# Fitting a minibinder to a head-tail connector protein

How can a small helical protein cover exposed leucine, methionine and tyrosine side chains while accommodating the polar groups around them? That is the problem posed by this mostly helical site on the head-tail connector protein of Clostridium perfringens.

Target sequence: MKDLNIEFVKQYLKVDFPDDDLLIDTIIKGTKSYIISYTGLKKDEVDKIEELKFAALLLIEQMYSNRSALVETDKINFALTTILDMHARNNL

Starting binder: MNEREKNIERLFAAVGAELEKLKEEEVEKVLKEGKSEKEAERELERIKREFERAFETLAKLKERALAQ

A model of the two together, with the target as the first chain:
């Protein structure tokens, strides 16, 4: 997840104004902390797993944007949970 | 509360904790910068308003996520 910076995330969210930069930056950091807590992995381990970047983007979008393309919440939640559980440490 | 709702609560709690930490860091910077009392007071009030708006927005986003 080391490529998950505010410029990249803003492009993904289609946000081209600065008004929510504090909120978006905070959401990015909080999402990383959530994924670390959920998986039990170390930060450097999480940074190496590309699927967790995708999981992070899904979470960020759910928090920030209510896009109609993501209205199928059940399918997105299954994909998200599957990705997180695949990489969770065995002491779960 | 079901498992999806629990995960939403945990996610937004993590984001709220980061927002609070960032607010504390900004306040600390102002207190360390050696500004006049008047300038420091103005900066602290600006920080307070900015973060209050961010917390309010975060709360609205959480309510939308739970309402699905």
């Amino acid at each position: 997840m080391k490529d998950l910076n505010i410029e990249f995330v803003k492009q993904y969210l289609k946000v081209d104004f600065p008004d929510d930069d504090l909120l978006i930056d905070t959401i990015i950091k909080g999402t990383k902390s959530y994924i670390i807590s959920y998986t039990g992995l170390k930060k450097d381990e999480v940074d190496k797993i590309e699927e967790l970047k995708f999981a992070a983007l899904l979470l960020i979008e759910q928090m920030y944007s209510n896009r109609s393309a993501l209205v199928e919440t059940d399918k997105i939640n299954f994909a998200l949970t599957t990705i997180l559980d695949m990489h969770a440490r065995n002491n779960l | 509360m079901n498992e999806r709702e629990k995960n939403i609560e945990r996610l937004f709690a993590a984001v709220g904790a980061e927002l609070e930490k960032l607010k504390e860091e900004e306040v600390e910077k102002v207190l360390k910068e050696g500004k006049s009392e008047k300038e420091a007071e103005r900066e602290l009030e600006r920080i307070k308003r900015e973060f209050e708006r961010a917390f309010e927005t975060l709360a609205k986003l959480k309510e939308r996520a739970l309402a699905q």

All structures and binding outcomes here come from a predictive model, not from measurement. Mutations are always in the binder, and each variant is made from and compared with the running best, initially the starting design.

## R4→Y, F12→W, E18→Q, Q68→L

Problem: R4 grazes target T73 and N77, and F12 rests on target M63. E18 lies against target K29 and G30 and hydrogen-bonds to S33, while Q68 bonds to target T73. What does replacing them do?

Solution: Predicted binding is reduced, and the model cannot place the binder reliably. Lost hydrogen bonding or crowding by tryptophan could be responsible.

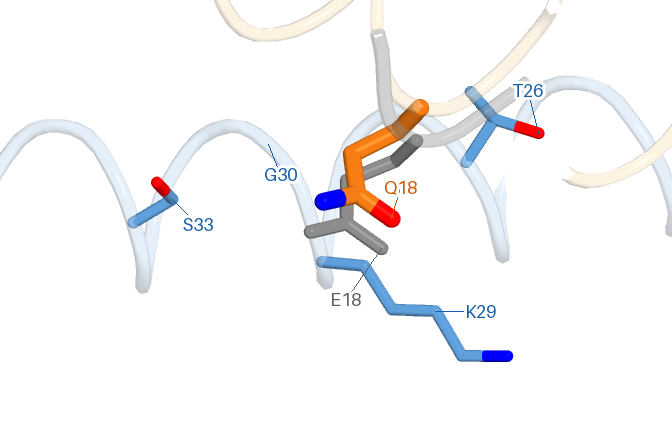
E18→Q beside target K29, G30 and S33, with the old side chain gray, the new one orange and target residues blue. In every panel, a dashed line is a polar contact in that particular model; some don't hold up in repeat predictions, and the text doesn't count them.

## E18→R, F51→V

Problem: E18 neighbors target K29, and F51 covers target L22. How does a charge reversal fare alongside a smaller hydrophobe?

Solution: The variant is predicted to bind worse, with no dependable pose. Arginine may repel the lysine, and valine may fall short of the leucine.

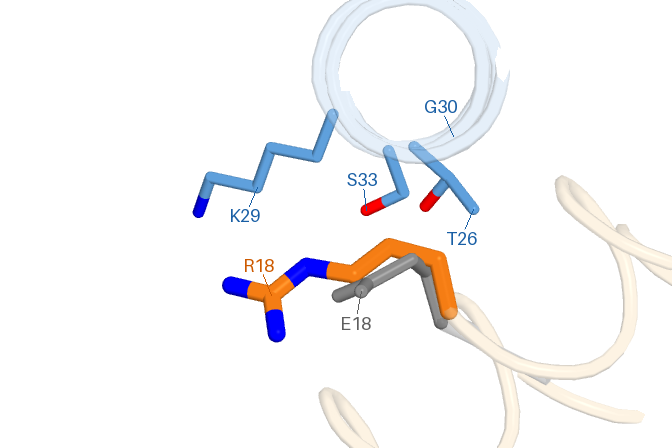
E18→R near target K29, G30 and S33.

## V15→H, E50→A

Problem: V15 nestles among target T26, I27, G30 and M63, while E50 meets target L22. Do histidine and alanine suit these places?

Solution: This pair underperforms in silico, and its placement is uncertain. A polar ring plausibly fits poorly where valine sits close against the target helix.

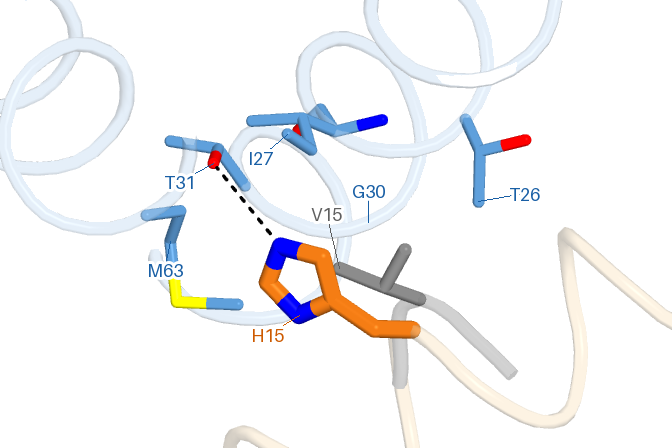
V15→H among target T26, I27, G30 and M63.

## N7→M, L61→Q

Problem: N7 brushes target Y34 and Y38, and L61 leans on target M63. What if the first becomes nonpolar and the second polar?

Solution: The variant is predicted to bind far better and becomes the running best. M7 lightly touches target Y34 and L59, while Q61 hydrogen-bonds to the backbone of target M63 and Y64. An amide can satisfy backbone groups as leucine cannot, which may explain the gain, though neither mutation is tested alone.

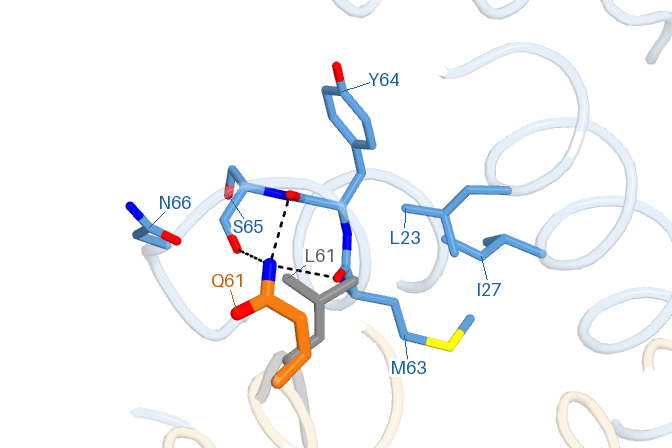
L61→Q beside target M63, Y64, S65 and N66.

## R10→M, E50→D

Problem: R10 lies on target Y34, and E50 on target L22. What follows from removing one charge and shortening the other side chain?

Solution: By the model, binding is less likely. M10 still meets target Y34, but D50 has no lasting contact, and binder L58 leaves target L23. The binder's second helix may be loosening.

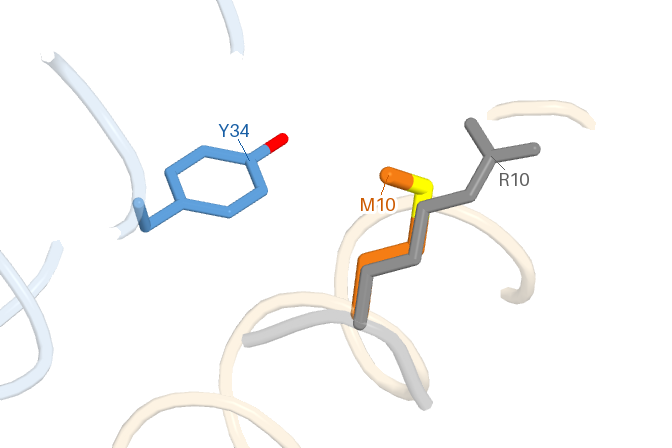
R10→M against target Y34.

## M7→I, E50→M

Problem: M7 skims target Y34 and L59, and E50 touches target L22. How do isoleucine and methionine compare?

Solution: Predicted binding falls sharply, and no clear pose emerges. Isoleucine branches near the backbone and may lack the flexible reach of M7.

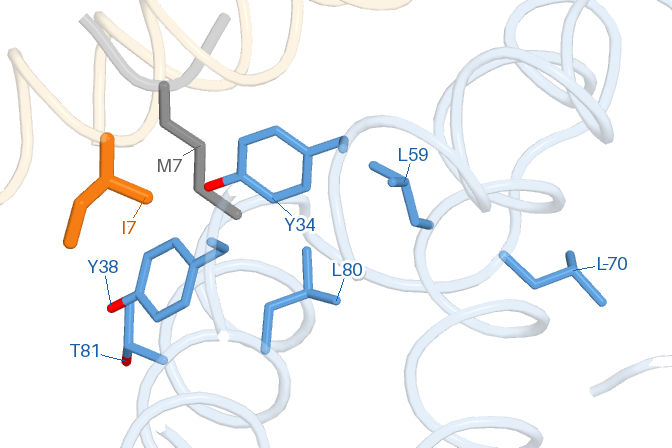
M7→I near target Y34, Y38 and L59.

## E18→F, L22→W

Problem: E18 now contacts target T26 and K29, and binder L22 also meets T26. What do aromatic rings do here?

Solution: The variant is predicted to bind far more weakly. Its position is unresolved, so crowding around target T26 is only a guess.

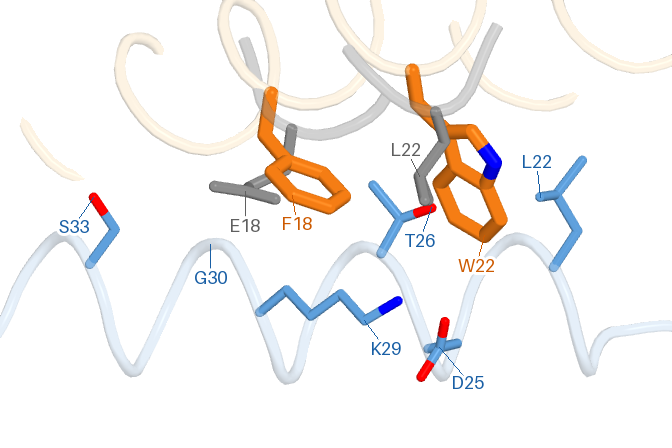
L22→W and E18→F facing target D25, T26, K29 and G30.

## M7→F, I8→V, A14→L, E50→G

Problem: M7 grazes target Y34 and L59, I8 has no regular partner, A14 sits on target Y34, and E50 meets target L22. How does this redistribution of bulk fare?

Solution: It underperforms badly in silico, without a trustworthy pose. Leucine may overfill alanine's space, and glycine may destabilize the binder's second helix.

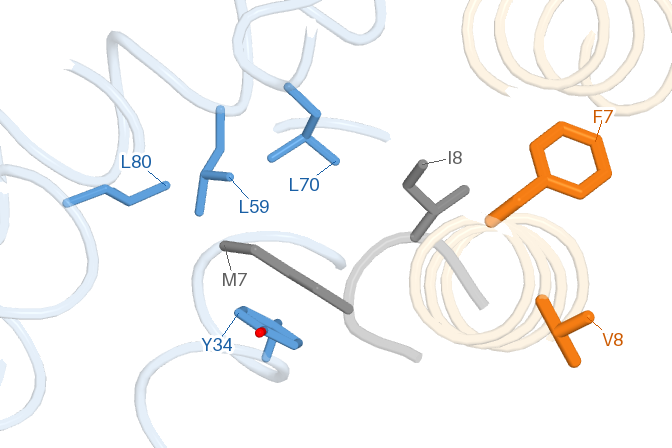
M7→F and I8→V, laid onto the earlier pose, near target Y34 and L59.

## A14→M, L19→F, E50→G, R53→K

Problem: A14, L19 and E50 touch target Y34, T26 and L22 respectively, while R53 makes no consistent contact. What is the combined effect of replacing them?

Solution: The model finds binding much less likely and settles on no arrangement. A larger residue 14 again accompanies glycine at 50, so their effects cannot be separated.

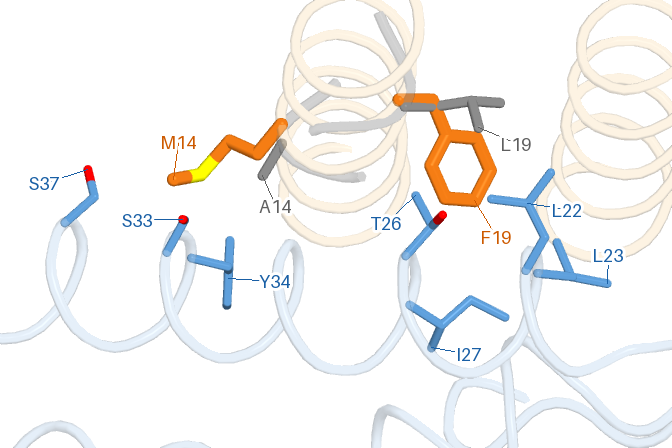
L19→F and A14→M, laid onto the earlier pose, near target T26 and Y34.

## R10→Y, V15→T, F51→L, A65→S

Problem: R10 meets target Y34, V15 contacts target T26, I27, G30 and M63, and F51 covers target L22. A65 lacks a stable partner. What comes of adding hydroxyls and trimming F51?

Solution: Predicted binding is greatly reduced, and the geometry is doubtful. Threonine matches valine's shape, but burying its hydroxyl could be one cost.

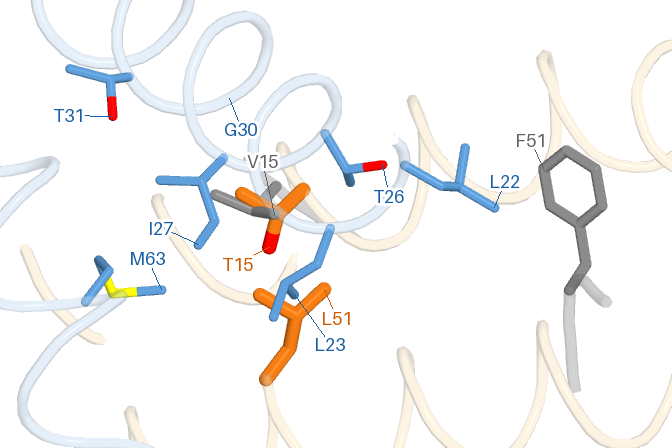
V15→T and F51→L near target L22, T26, G30 and M63.

## V15→N, R64→Q

Problem: V15 fills the space by target T26, I27, G30 and M63, and R64 hydrogen-bonds to target N66. Can amides take these roles?

Solution: The variant is predicted to bind far worse and cannot be placed with confidence. Polarity at 15 is again suspect, although glutamine may also miss arginine's bond.

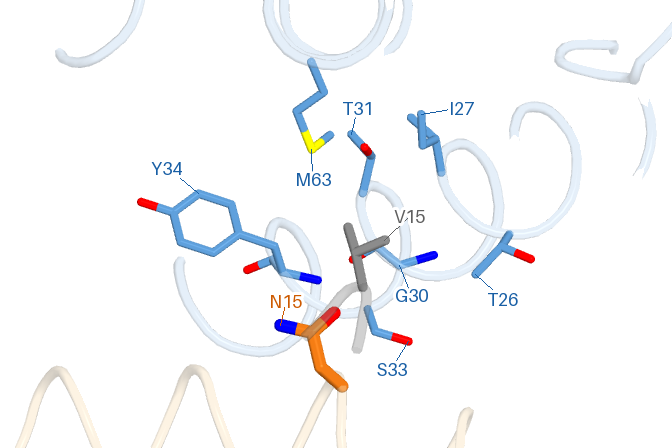
V15→N, laid onto the earlier pose, among target I27, G30 and M63.

## A14→W, L58→S

Problem: A14 abuts target Y34, and L58 rests on target L23. What happens when one grows and the other shrinks?

Solution: Much weaker binding is predicted, with no reliable complex. Tryptophan may hold the helices apart, while serine probably gives up hydrophobic contact.

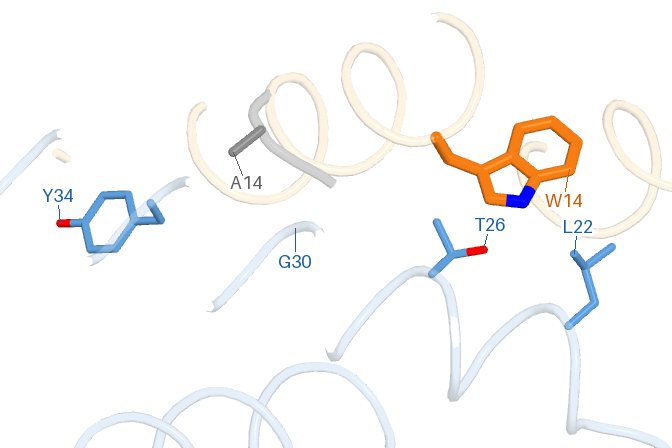
A14→W, laid onto the earlier pose, near target G30 and Y34.

## L22→M, A54→V

Problem: Binder L22 touches target T26, and A54 only just reaches target L22 and L23. Do methionine and valine suit these positions?

Solution: Predicted binding is improved, and both mutations enter the running best. M22 stretches across target D25, T26 and K29, and V54 settles on target L22 and L23. Binder L58 also gains target I27, and Q61 bonds to target N66. Modest extra reach probably fills gaps.

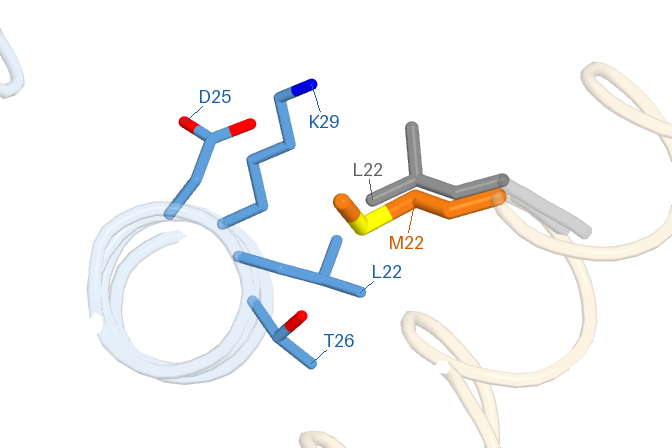
L22→M beside target D25, T26 and K29.

## E18→T, L19→Y, V54→T, Q61→F

Problem: E18 meets target K29 and G30, L19 target T26, and V54 target L22 and L23. Q61 bonds to target N66. What does reshuffling their polarity do?

Solution: Predicted binding is about unchanged, so the running best stays. Both threonines keep their predecessors' partners, and F61 lies against target L23, M63 and R67. That packing may offset losses: Y19 only grazes target T26, binder V15 leaves it, and E50 leaves target L22.

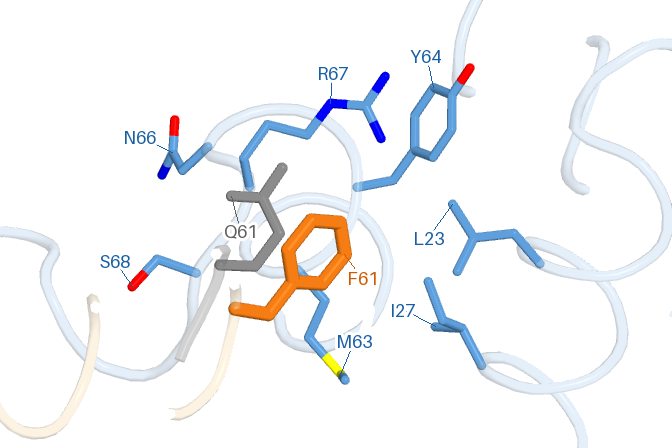
Q61→F among target L23, M63, N66 and R67.

## E18→K, L58→I

Problem: E18 lies along target K29 and G30, and L58 covers target L23 and I27. How do an opposite charge and an isomer fare?

Solution: Binding is far less likely, by the model, and the pose is indeterminate. As with arginine, repulsion from target K29 is plausible, but altered branching at 58 could also matter.

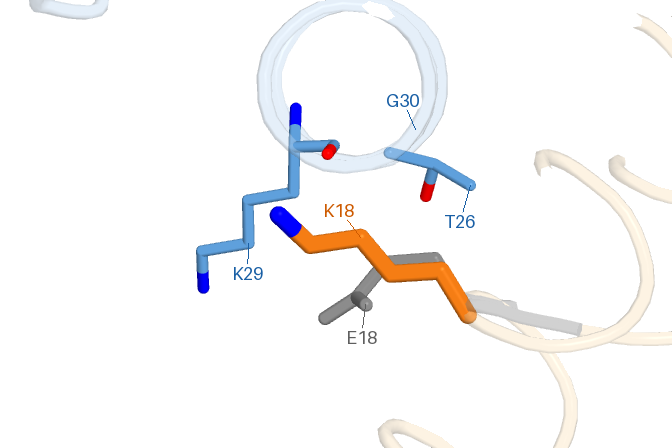
E18→K, laid onto the earlier pose, near target T26, K29 and G30.

## R4→H, I8→V, R10→D, A65→M

Problem: R4 brushes target N77 and R10 rests on target Y34, while I8 and A65 have no persistent contacts. What do these mutations bring?

Solution: The variant is predicted to bind more tightly and becomes the running best. H4 hydrogen-bonds to target N77, D10 keeps target Y34, and M65 covers target Q62 and M63; V8 remains unengaged. Binder R64 gains bonds to the backbone of target Q62 and S65, while Q61 loses target N66. New contacts near both ends of the binder may together explain the gain.

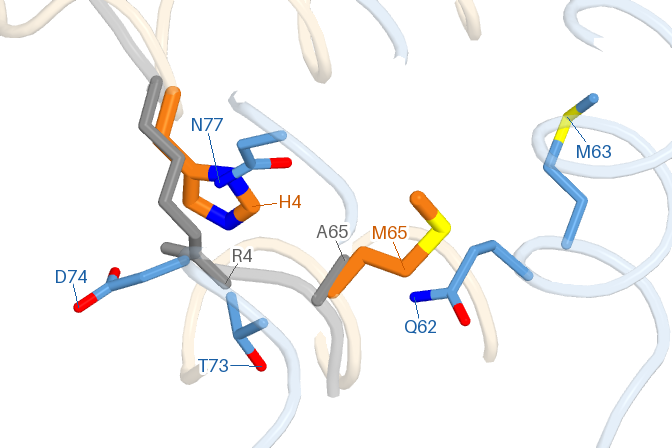
R4→H and A65→M near target Q62, M63 and N77.

## M22→H, E50→D

Problem: M22 spans target D25 and T26, and E50 touches target L22. What changes with a polar ring and a shorter acid?

Solution: The variant performs about equally in silico and is not kept. H22 skims target L22 and D25, and D50 scarcely reaches target L22. Binder A14 and V15 gain target G30 and I27 respectively, perhaps compensating.

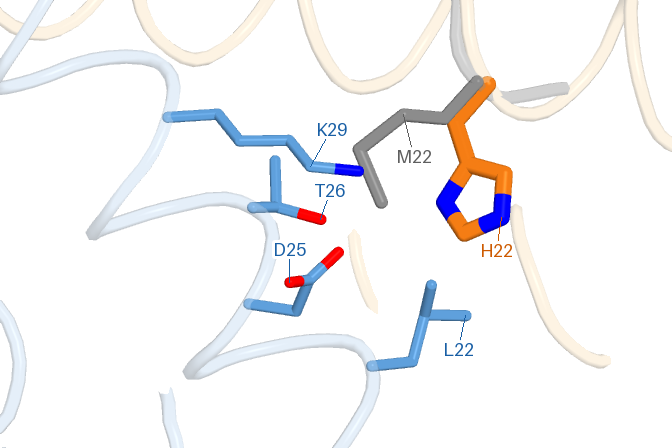
M22→H beside target L22, D25 and T26.

## M7→F, D10→N, V15→L, E18→L

Problem: M7 grazes target Y34, L59, N77 and L80, and D10 meets Y34. V15 contacts target T26, G30 and M63, and E18 target K29 and G30. How does a more hydrophobic face fare?

Solution: It is predicted to bind far worse. F7 presses on methionine's former partners plus target T81, and binder R53 bonds to target D19's backbone and salt-bridges to D20. However, N10 only brushes target Y34, and binder A14, L15, L18, M22 and L58 lose target Y34, T26, G30, D25 and I27 respectively. Added bulk may lever the binder out of its close fit.

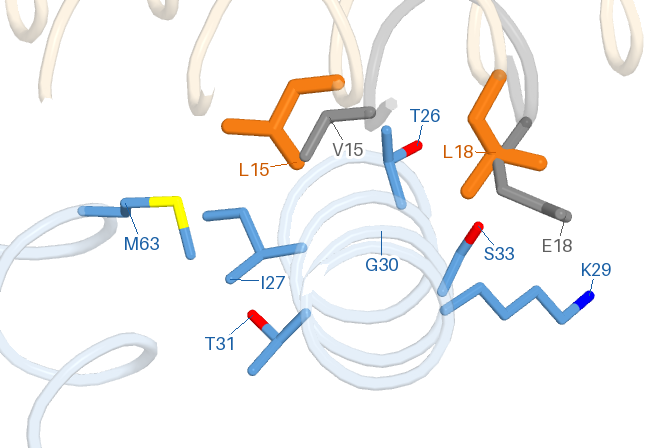
V15→L and E18→L facing target T26, K29, G30 and M63.

## What the target wants from a binder

The overall best design carries R4→H, N7→M, I8→V, R10→D, L22→M, A54→V, L61→Q and A65→M, and is predicted to bind far better than the start, in a confidently modelled pose.

Final binder: MNEHEKMVEDLFAAVGAELEKMKEEEVEKVLKEGKSEKEAERELERIKREFERVFETLAKQKERMLAQ

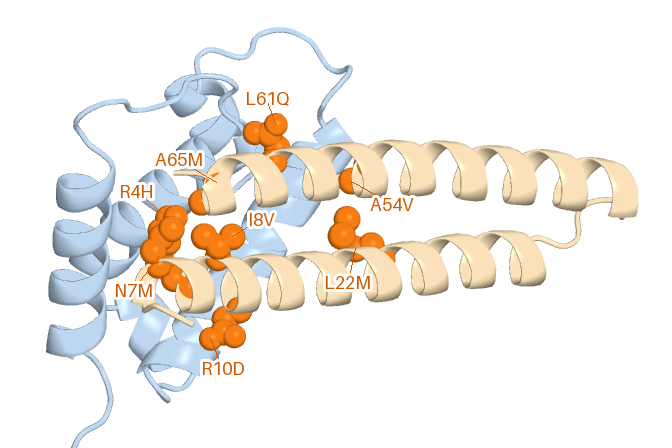
The final complex, with the target pale blue, the binder pale orange and side chains that differ from the start as orange spheres.

On the binder's first helix, the predictions favor small A14 against target Y34 and compact, nonpolar V15 against target G30. Hydrophobic L11 and F12 cover target M63, L19 and flexible M22 cover target T26, and polar H4 reaches target N77.

On the second helix, they favor largely nonpolar packing from F51, V54, T57 and L58 over target L22, L23 and I27. Q61 and R64 supply hydrogen bonds to the target backbone at Q62, M63 and S65, with M65 packed alongside, although an aromatic residue at 61 is tolerated in one combination.

The predictions disfavor variants with bulk at binder position 14, a larger or polar residue at 15, positive charge at 18, glycine at 50, or replacements for F51 or L58. Because every variant combines mutations, these preferences remain inferences.